# Reading a minibinder's interface with an EthD domain-containing protein

The starting design is an 84-residue helical minibinder, modelled against a bacterial EthD domain-containing protein.

Target sequence: MINVSILYPYSATARFDFDYYLQQHMPLASKLLAPALLDMRVEKGISGSQPGSSPNFTALCQLQFESVESFLAAFMPIAGQLQGDIANFTDITPQIQFSEILLG

Starting design: SRAARIRRRQEKEVRKKMEKLLRELEAKGDPGSNRYKQLAFQAKMDIQMAGLLAELPLDPKYLKEVFDEMYEQLKKEIEEYLSQ

Modelled complex:
């Protein structure tokens, strides 16, 4: 079981359209990555480690797959469509991380 | 390990090719166009993805196939855009 994190770093000047992200991009991603996609969670950053501080990430997406190979098999055929759609909701270049799920 | 060195060499090779495509897009494309913005995003994401995948314990032969597919798709879309 692996998790793919798509992390949008906070910037005071960056645009992030949560309505488009939640109503257009994420339903598209869910449809295109099925049936390999096992779980999806989207989080809006609230704060960093200090009271009142800006969050480290404006938005975080967590996607679960059986393996990196199952992710790549589902993602590579439709990668251009999903990655191209990013421009429709943000100018933030996301940071991607693969993680092994050890508990949960 | 030997497999890790092979994967990193494969990544270096595909990264150089994709960076060349991105430079061509930047030199010849219209930064104001929506299609340019999409392709620039795709190129930067592919470069990041290649770097990440090279650090995972994937079979080097399988990784080569992924990198070839990634490059050929990006090349096709950028060249189509620039040919207009």
């Amino acid at each position: 079981m692996i998790n793919v994190s798509i992390l949008y770093p906070y910037s005071a000047t960056a645009r992030f359209d949560f309505d488009y992200y939640l109503q257009q991009h994420m339903p598209l991603a869910s449809k295109l990555l099925a049936p390999a996609l096992l779980d999806m969670r989207v989080e809006k950053g609230i704060s960093g480690s200090q009271p009142g501080s800006s969050p480290n990430f404006t938005a975080l997406c967590q996607l679960q797959f059986e393996s990196v190979e199952s992710f790549l098999a589902a993602f590579m055929p439709i990668a251009g469509q999903l990655q191209g759609d990013i421009a429709n909701f943000t100018d933030i270049t996301p940071q991607i991380q693969f993680s092994e799920i050890l508990l949960g | 390990s030997r497999a890790a060195r092979i994967r990193r060499r494969q990544e270096k090779e595909v990264r150089k090719k994709m960076e060349k495509l991105l430079r061509e897009l930047e030199a010849k494309g219209d930064p104001g166009s929506n299609r340019y913005k999409q392709l620039a995003f795709q190129a930067k994401m592919d470069i990041q993805m290649a770097g990440l995948l090279a650090e995972l314990p994937l079979d080097p032969k399988y990784l080569k196939e992924v990198f070839d597919e990634m490059y050929e798709q990006l090349k096709k879309e950028i060249e189509e855009y620039l040919s207009q």

Every structure and outcome here reflects a computed view of the interface, not a laboratory measurement.

The binder's second helix supplies most of the contacts. Its F41 and M45 lie against a target surface that includes I86, P94 and I96, while its Q48 hydrogen-bonds to the target backbone. Further along, binder M49, L52 and L53 gather around target F98. The loop that follows reaches target V68, and the third helix covers target L72 and M76.

Each variant is made from the running best and compared with it, beginning with the starting design.

## The second helix and positions beyond it

Does predicted binding to the target get worse or better with the Q42M variant?

Prediction: Better, most likely. In the second helix, glutamine rests against target G80. Methionine keeps that contact and also reaches target Q83, which gains a hydrogen bond from binder D46. A flexible, nonpolar side chain may fit more closely over the space that a glycine leaves on the target helix. Q42M joins the running best.

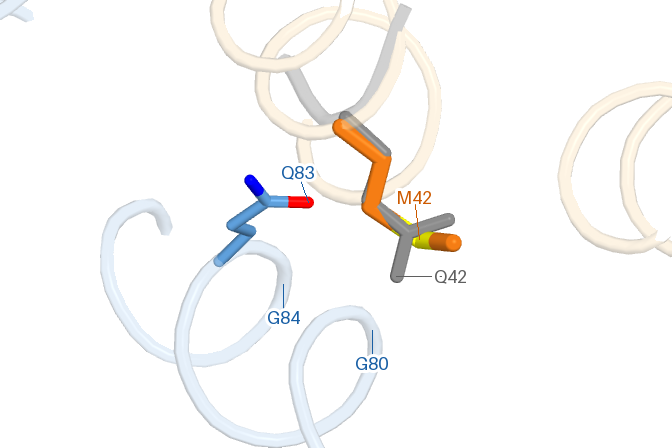
Q42M beside target G80, Q83 and G84, with the old side chain in gray, the new one in orange and target residues in blue. These views use one predicted model apiece and draw its polar contacts as dashes; the text goes by what most predictions agree on, which may be fewer bonds.

What is the expected affinity change for the R5K variant?

Prediction: None to speak of. This position in the binder's first helix makes no lasting contact with the target as either arginine or lysine, and the positive charge is preserved. The running best stays as it is.

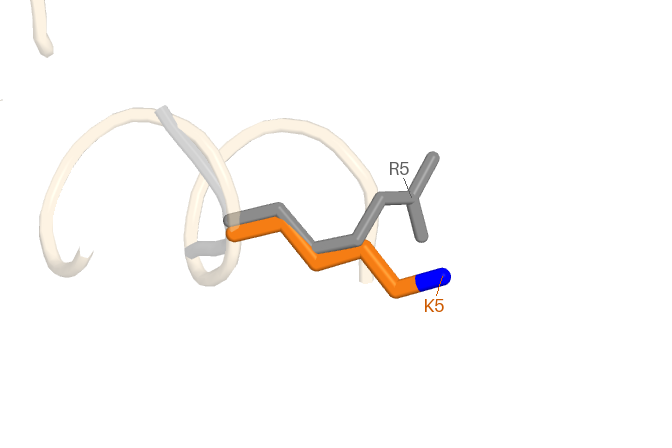
R5K, with no target residue near enough to be drawn.

Would the binder be expected to bind better or worse after M42S, L52V and L58Y together?

Prediction: Far worse. In the second helix, serine at 42 only grazes target G80, Q83 and G84, and valine at 52 keeps target F98 but loses I96. In the loop, tyrosine at 58 meets target V68 and E69, as leucine does. Shortening the helix side chains plausibly loosens the fit, though no single mutation can be blamed. All three are set aside.

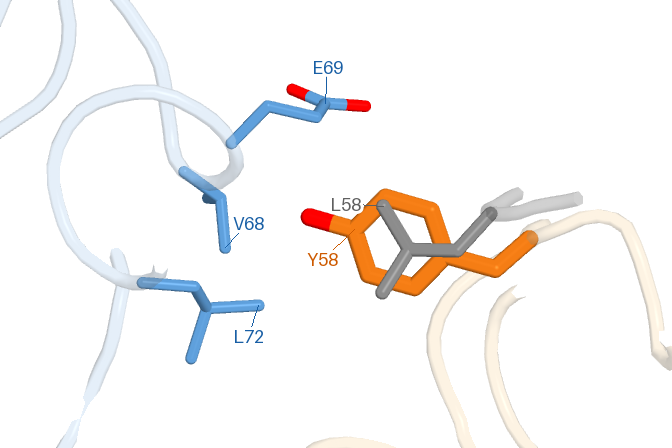
L58Y with target V68, E69 and L72.

Is binding predicted to get worse or better with Q48L?

Prediction: Worse, most likely. From the second helix, glutamine hydrogen-bonds to the backbone of target P94 and I96 and lies against Q95 and I96. Leucine still touches I96 but has no polar group to offer the backbone, which probably explains the decline. The bond between binder D46 and target Q83 also disappears. Q48 stays.

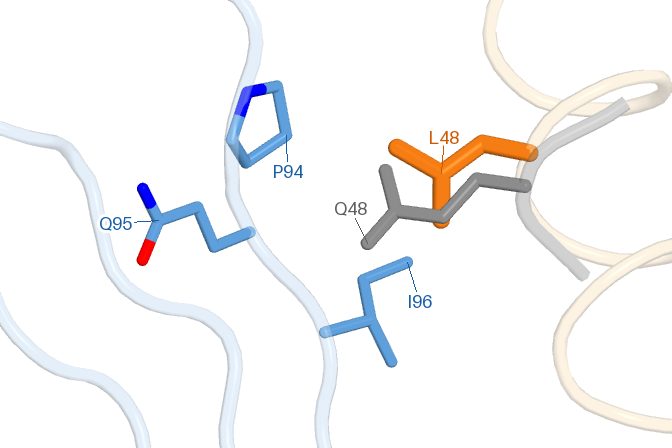
Q48L with target P94, Q95 and I96.

What affinity change is expected for E72N?

Prediction: None to speak of. Binder position 72, in the third helix, has no stable contact with the target before or after the mutation, so removing its charge seems to matter little. The running best is unchanged.

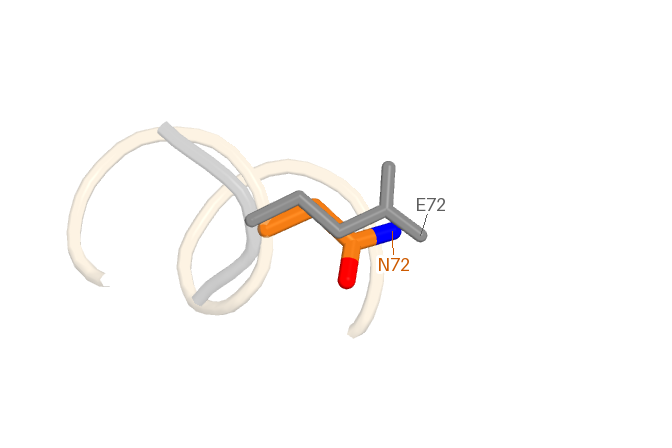
E72N, with no target residue close enough to show.

Would predicted binding be better or worse after K37D?

Prediction: Neither, it should be similar. Lysine and aspartate both merely brush target A87 from the second helix. That even a charge reversal is tolerated suggests this position has no important electrostatic partner. The mutation is not kept.

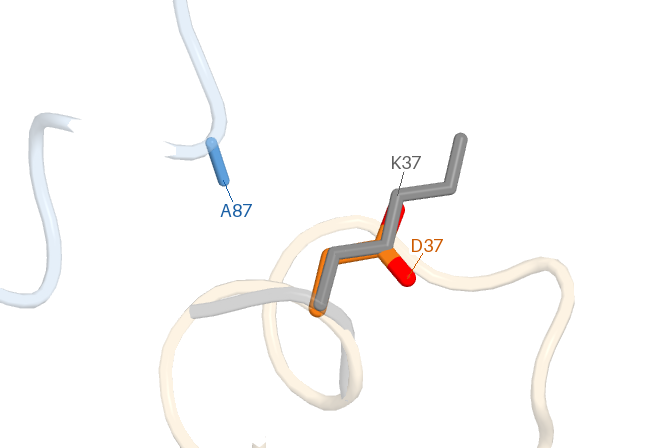
K37D beside target A87.

## Along the target's strand

Does modelled binding get worse or better with L56A?

Prediction: Most likely neither. Leucine in the binder's loop touches target V68 and F98, whereas alanine reaches only V68. Other contacts shift: binder M49 trades target F98 for F75, binder V66 picks up target L72, and binder Q48 loses its packing against target Q95 and I96 while keeping its hydrogen bonds. The gains may offset the losses. L56 stays.

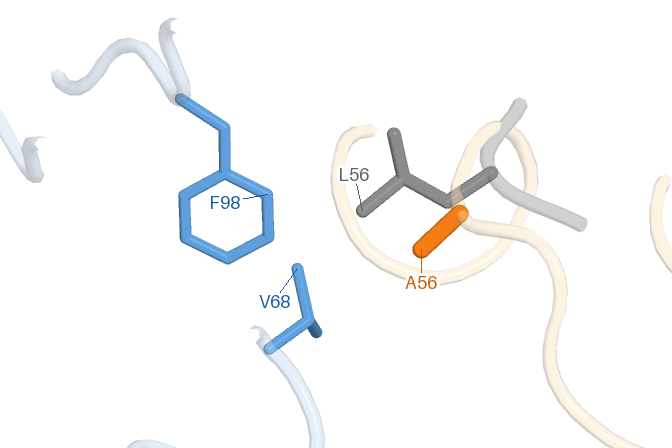
L56A with target V68 and F98.

What is the expected affinity change for Q48D?

Prediction: A large decrease. Aspartate holds none of glutamine's contacts with target P94, Q95 and I96, although binder M45 gains a contact with target I86. Aspartate is shorter, negatively charged and unable to donate a hydrogen bond to a backbone carbonyl. Taken with Q48L, this suggests that the site needs glutamine's reach and its amide group. Q48 is retained.

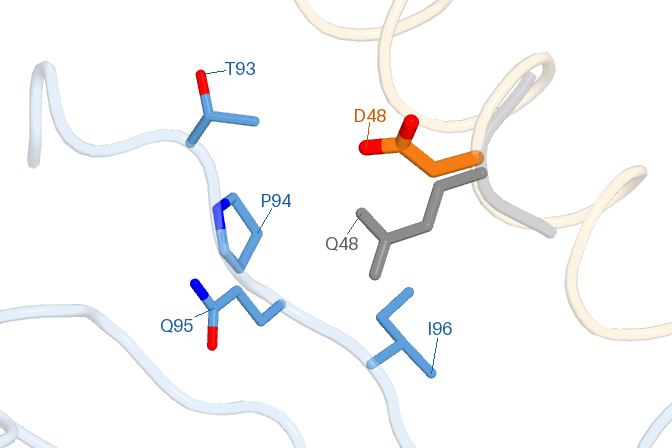
Q48D with target T93, P94, Q95 and I96.

## The third helix and target M76

Would the binder be expected to bind better or worse after its E69S mutation?

Prediction: Neither, it should be similar. Glutamate leans on target M76, and the shorter serine loses that contact. The loss appears cheap, perhaps because binder V66 and M70 still cover the same methionine. The running best does not change.

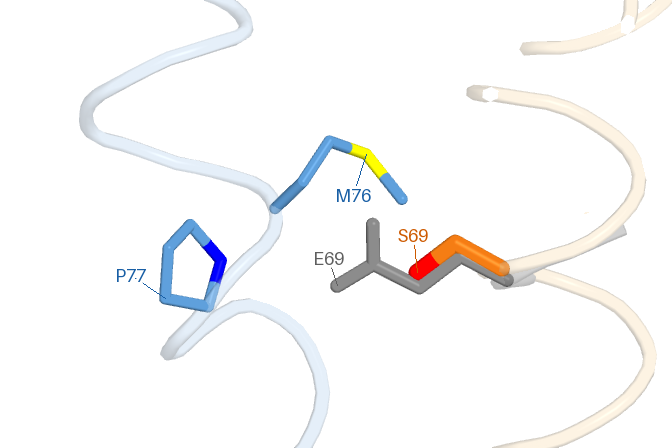
Binder E69S with target M76 and P77.

Is binding predicted to get worse or better with M70R?

Prediction: Most likely neither. Arginine preserves methionine's contact with target M76, extends to A79 and hydrogen-bonds to Q83. The cost of drawing a charged group away from water may cancel the benefit, so added contacts need not mean a better design. M70 stays.

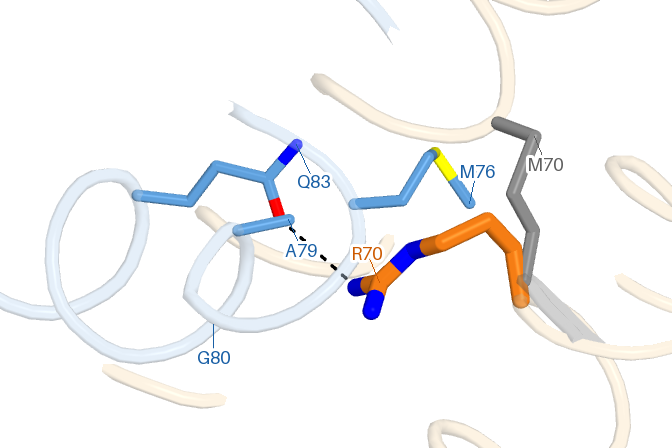
M70R with target M76, A79, G80 and Q83.

## Both ends of the second helix and their surroundings

What affinity change is expected for Q38M?

Prediction: A decrease. Early in the second helix, glutamine and methionine both sit against target G84, so the contacts do not explain the result. The same substitution that helps at binder position 42 does not transfer to a site one turn away. Q38 stays.

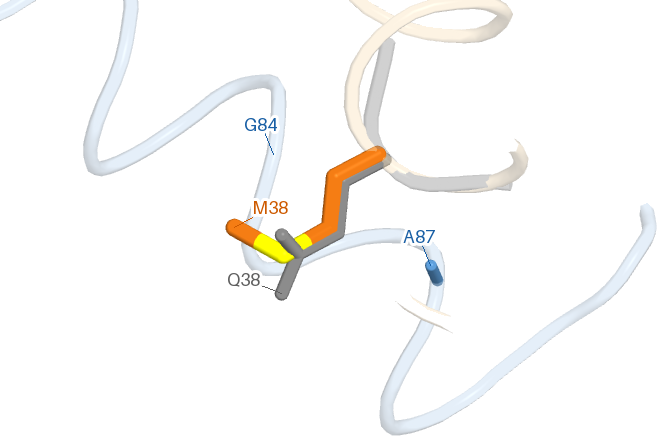
Q38M with target G84 and A87.

Would predicted binding be better or worse after N34T, F41Y and M70Q together?

Prediction: Neither, it should be similar. Threonine at 34 gives up a faint contact with target N88. Tyrosine at 41 keeps phenylalanine's contacts with target I86, A87, I92 and P94, loses D91, and hydrogen-bonds to the backbone of T90 and I92. Glutamine at 70, in the third helix, still meets target M76. The effects could each be small or could cancel, and none of these mutations is carried forward.

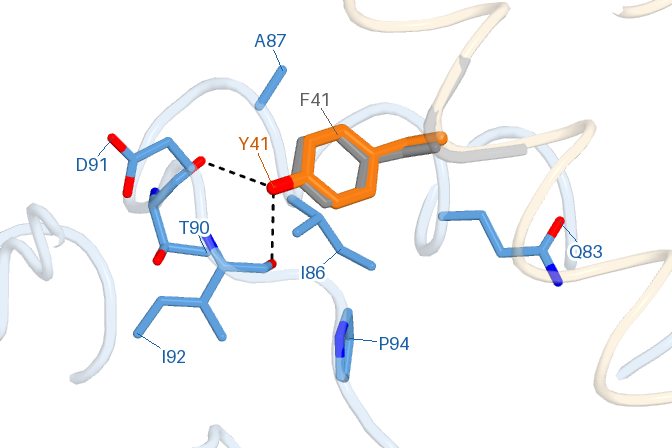
F41Y among target residues including I86, A87, T90, I92 and P94.

Does modelled binding get worse or better with M49K, L56V and Y62F combined?

Prediction: Far worse, most likely. In the running best, second-helix M49 touches target F71 and F98, loop residue L56 touches target V68 and F98, and third-helix Y62 touches target L72. The variant cannot be placed reliably on the target, so its contacts are unknown. Putting lysine's charge in a nonpolar patch is a plausible cause, but that mutation is not tested alone. The running best stands.

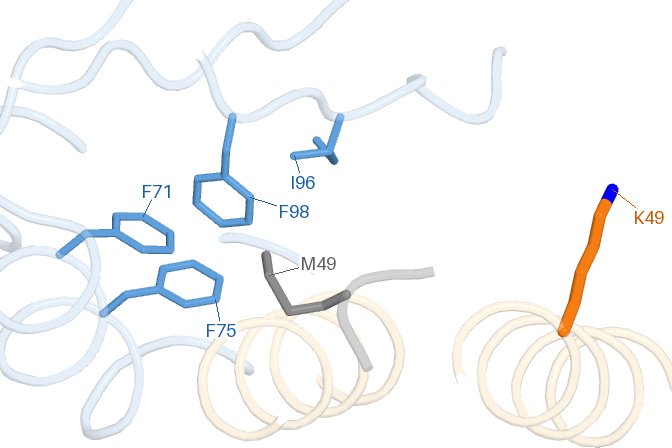
M49K, with the variant laid onto the earlier design's pose, near target F71, F75, I96 and F98.

What is the expected affinity change for L52I?

Prediction: None to speak of. Late in the second helix, isoleucine reaches target I96 and F98 just as leucine does, although neighbouring binder L53 loses touch with F98. Matching the size and nonpolar character seems sufficient here. L52 stays.

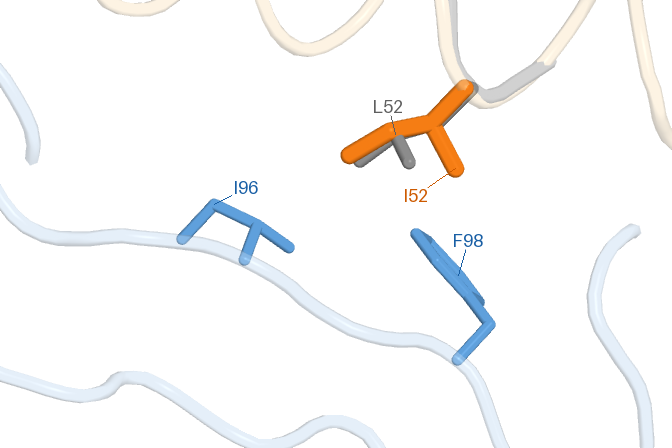
L52I with target I96 and F98.

Would the binder be expected to bind better or worse after Q38N?

Prediction: Worse, apparently. Asparagine keeps the contact with target G84 and even adds a hydrogen bond to its backbone, leaving the decline unexplained by contacts. Since methionine also fares worse, glutamine's length and polarity may both matter. Q38 is retained.

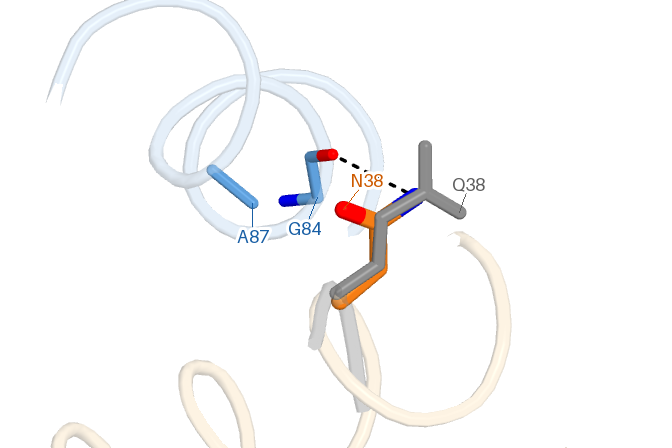
Q38N with target G84 and A87.

Is binding predicted to get worse or better with R5K, N34L and F41I together?

Prediction: Better, most likely. Binder position 5 remains out of contact. Leucine at 34 settles against target A87, where asparagine only skims N88. Isoleucine at 41 keeps target I86 and A87 but lets go of D91, I92 and P94.

Nearby, binder Q38 gains a hydrogen bond to the backbone of target G84, binder M42 shifts from target G80 to G84, and binder M45 gains target I86. Binder L58 loses target V68. The aliphatic pair at 34 and 41 may seat the second helix more snugly against the target's helix. R5K is neutral alone, but the contributions of N34L and F41I cannot be separated. All three mutations join the running best.

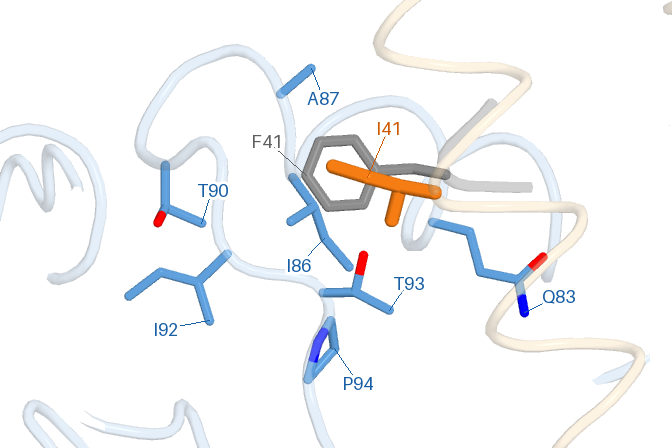
F41I among target residues including I86, A87, I92 and P94.

## What this target wants from a binder

The best design overall carries R5K, N34L, F41I and Q42M. It is predicted to bind far better than the starting design, and its interface is modelled with confidence.

Final design: SRAAKIRRRQEKEVRKKMEKLLRELEAKGDPGSLRYKQLAIMAKMDIQMAGLLAELPLDPKYLKEVFDEMYEQLKKEIEEYLSQ

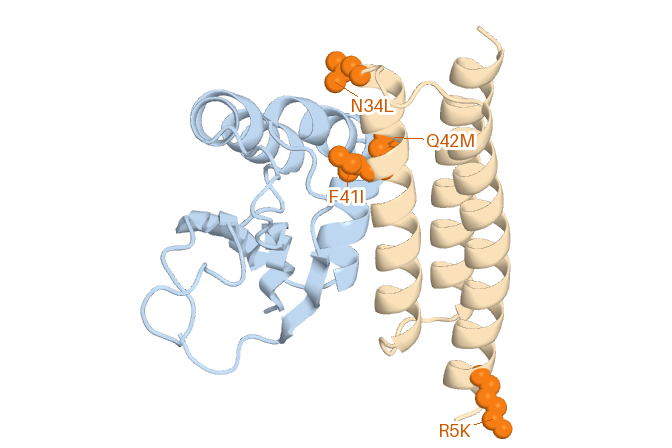
The whole final complex, with the target in pale blue, the binder in pale orange and side chains that differ from the start as orange spheres.

The predictions favor an interface carried by the binder's second helix, with nonpolar side chains facing target Q83, G84, I86 and A87. Methionine at binder position 42 helps on its own, while leucine at 34 and isoleucine at 41 are supported only as part of a combination. Binder M45, M49, L52 and L53 continue that nonpolar face across target I96, F98, F71 and L72.

They also favor glutamine at binder positions 48 and 38, where the final design hydrogen-bonds to the backbone of target P94 and I96, and of G84, respectively. Binder D46 adds a polar link to target Q83. Binder positions 5, 37, 56, 69, 70 and 72 tolerate the single mutations tried, without a clear gain.

The predictions argue against leucine or aspartate at binder position 48, and against methionine or asparagine at 38. Less certainly, because the evidence comes from combined mutations, they discourage shortening 42 and 52 together or placing a charge at 49 among the target's aromatic rings.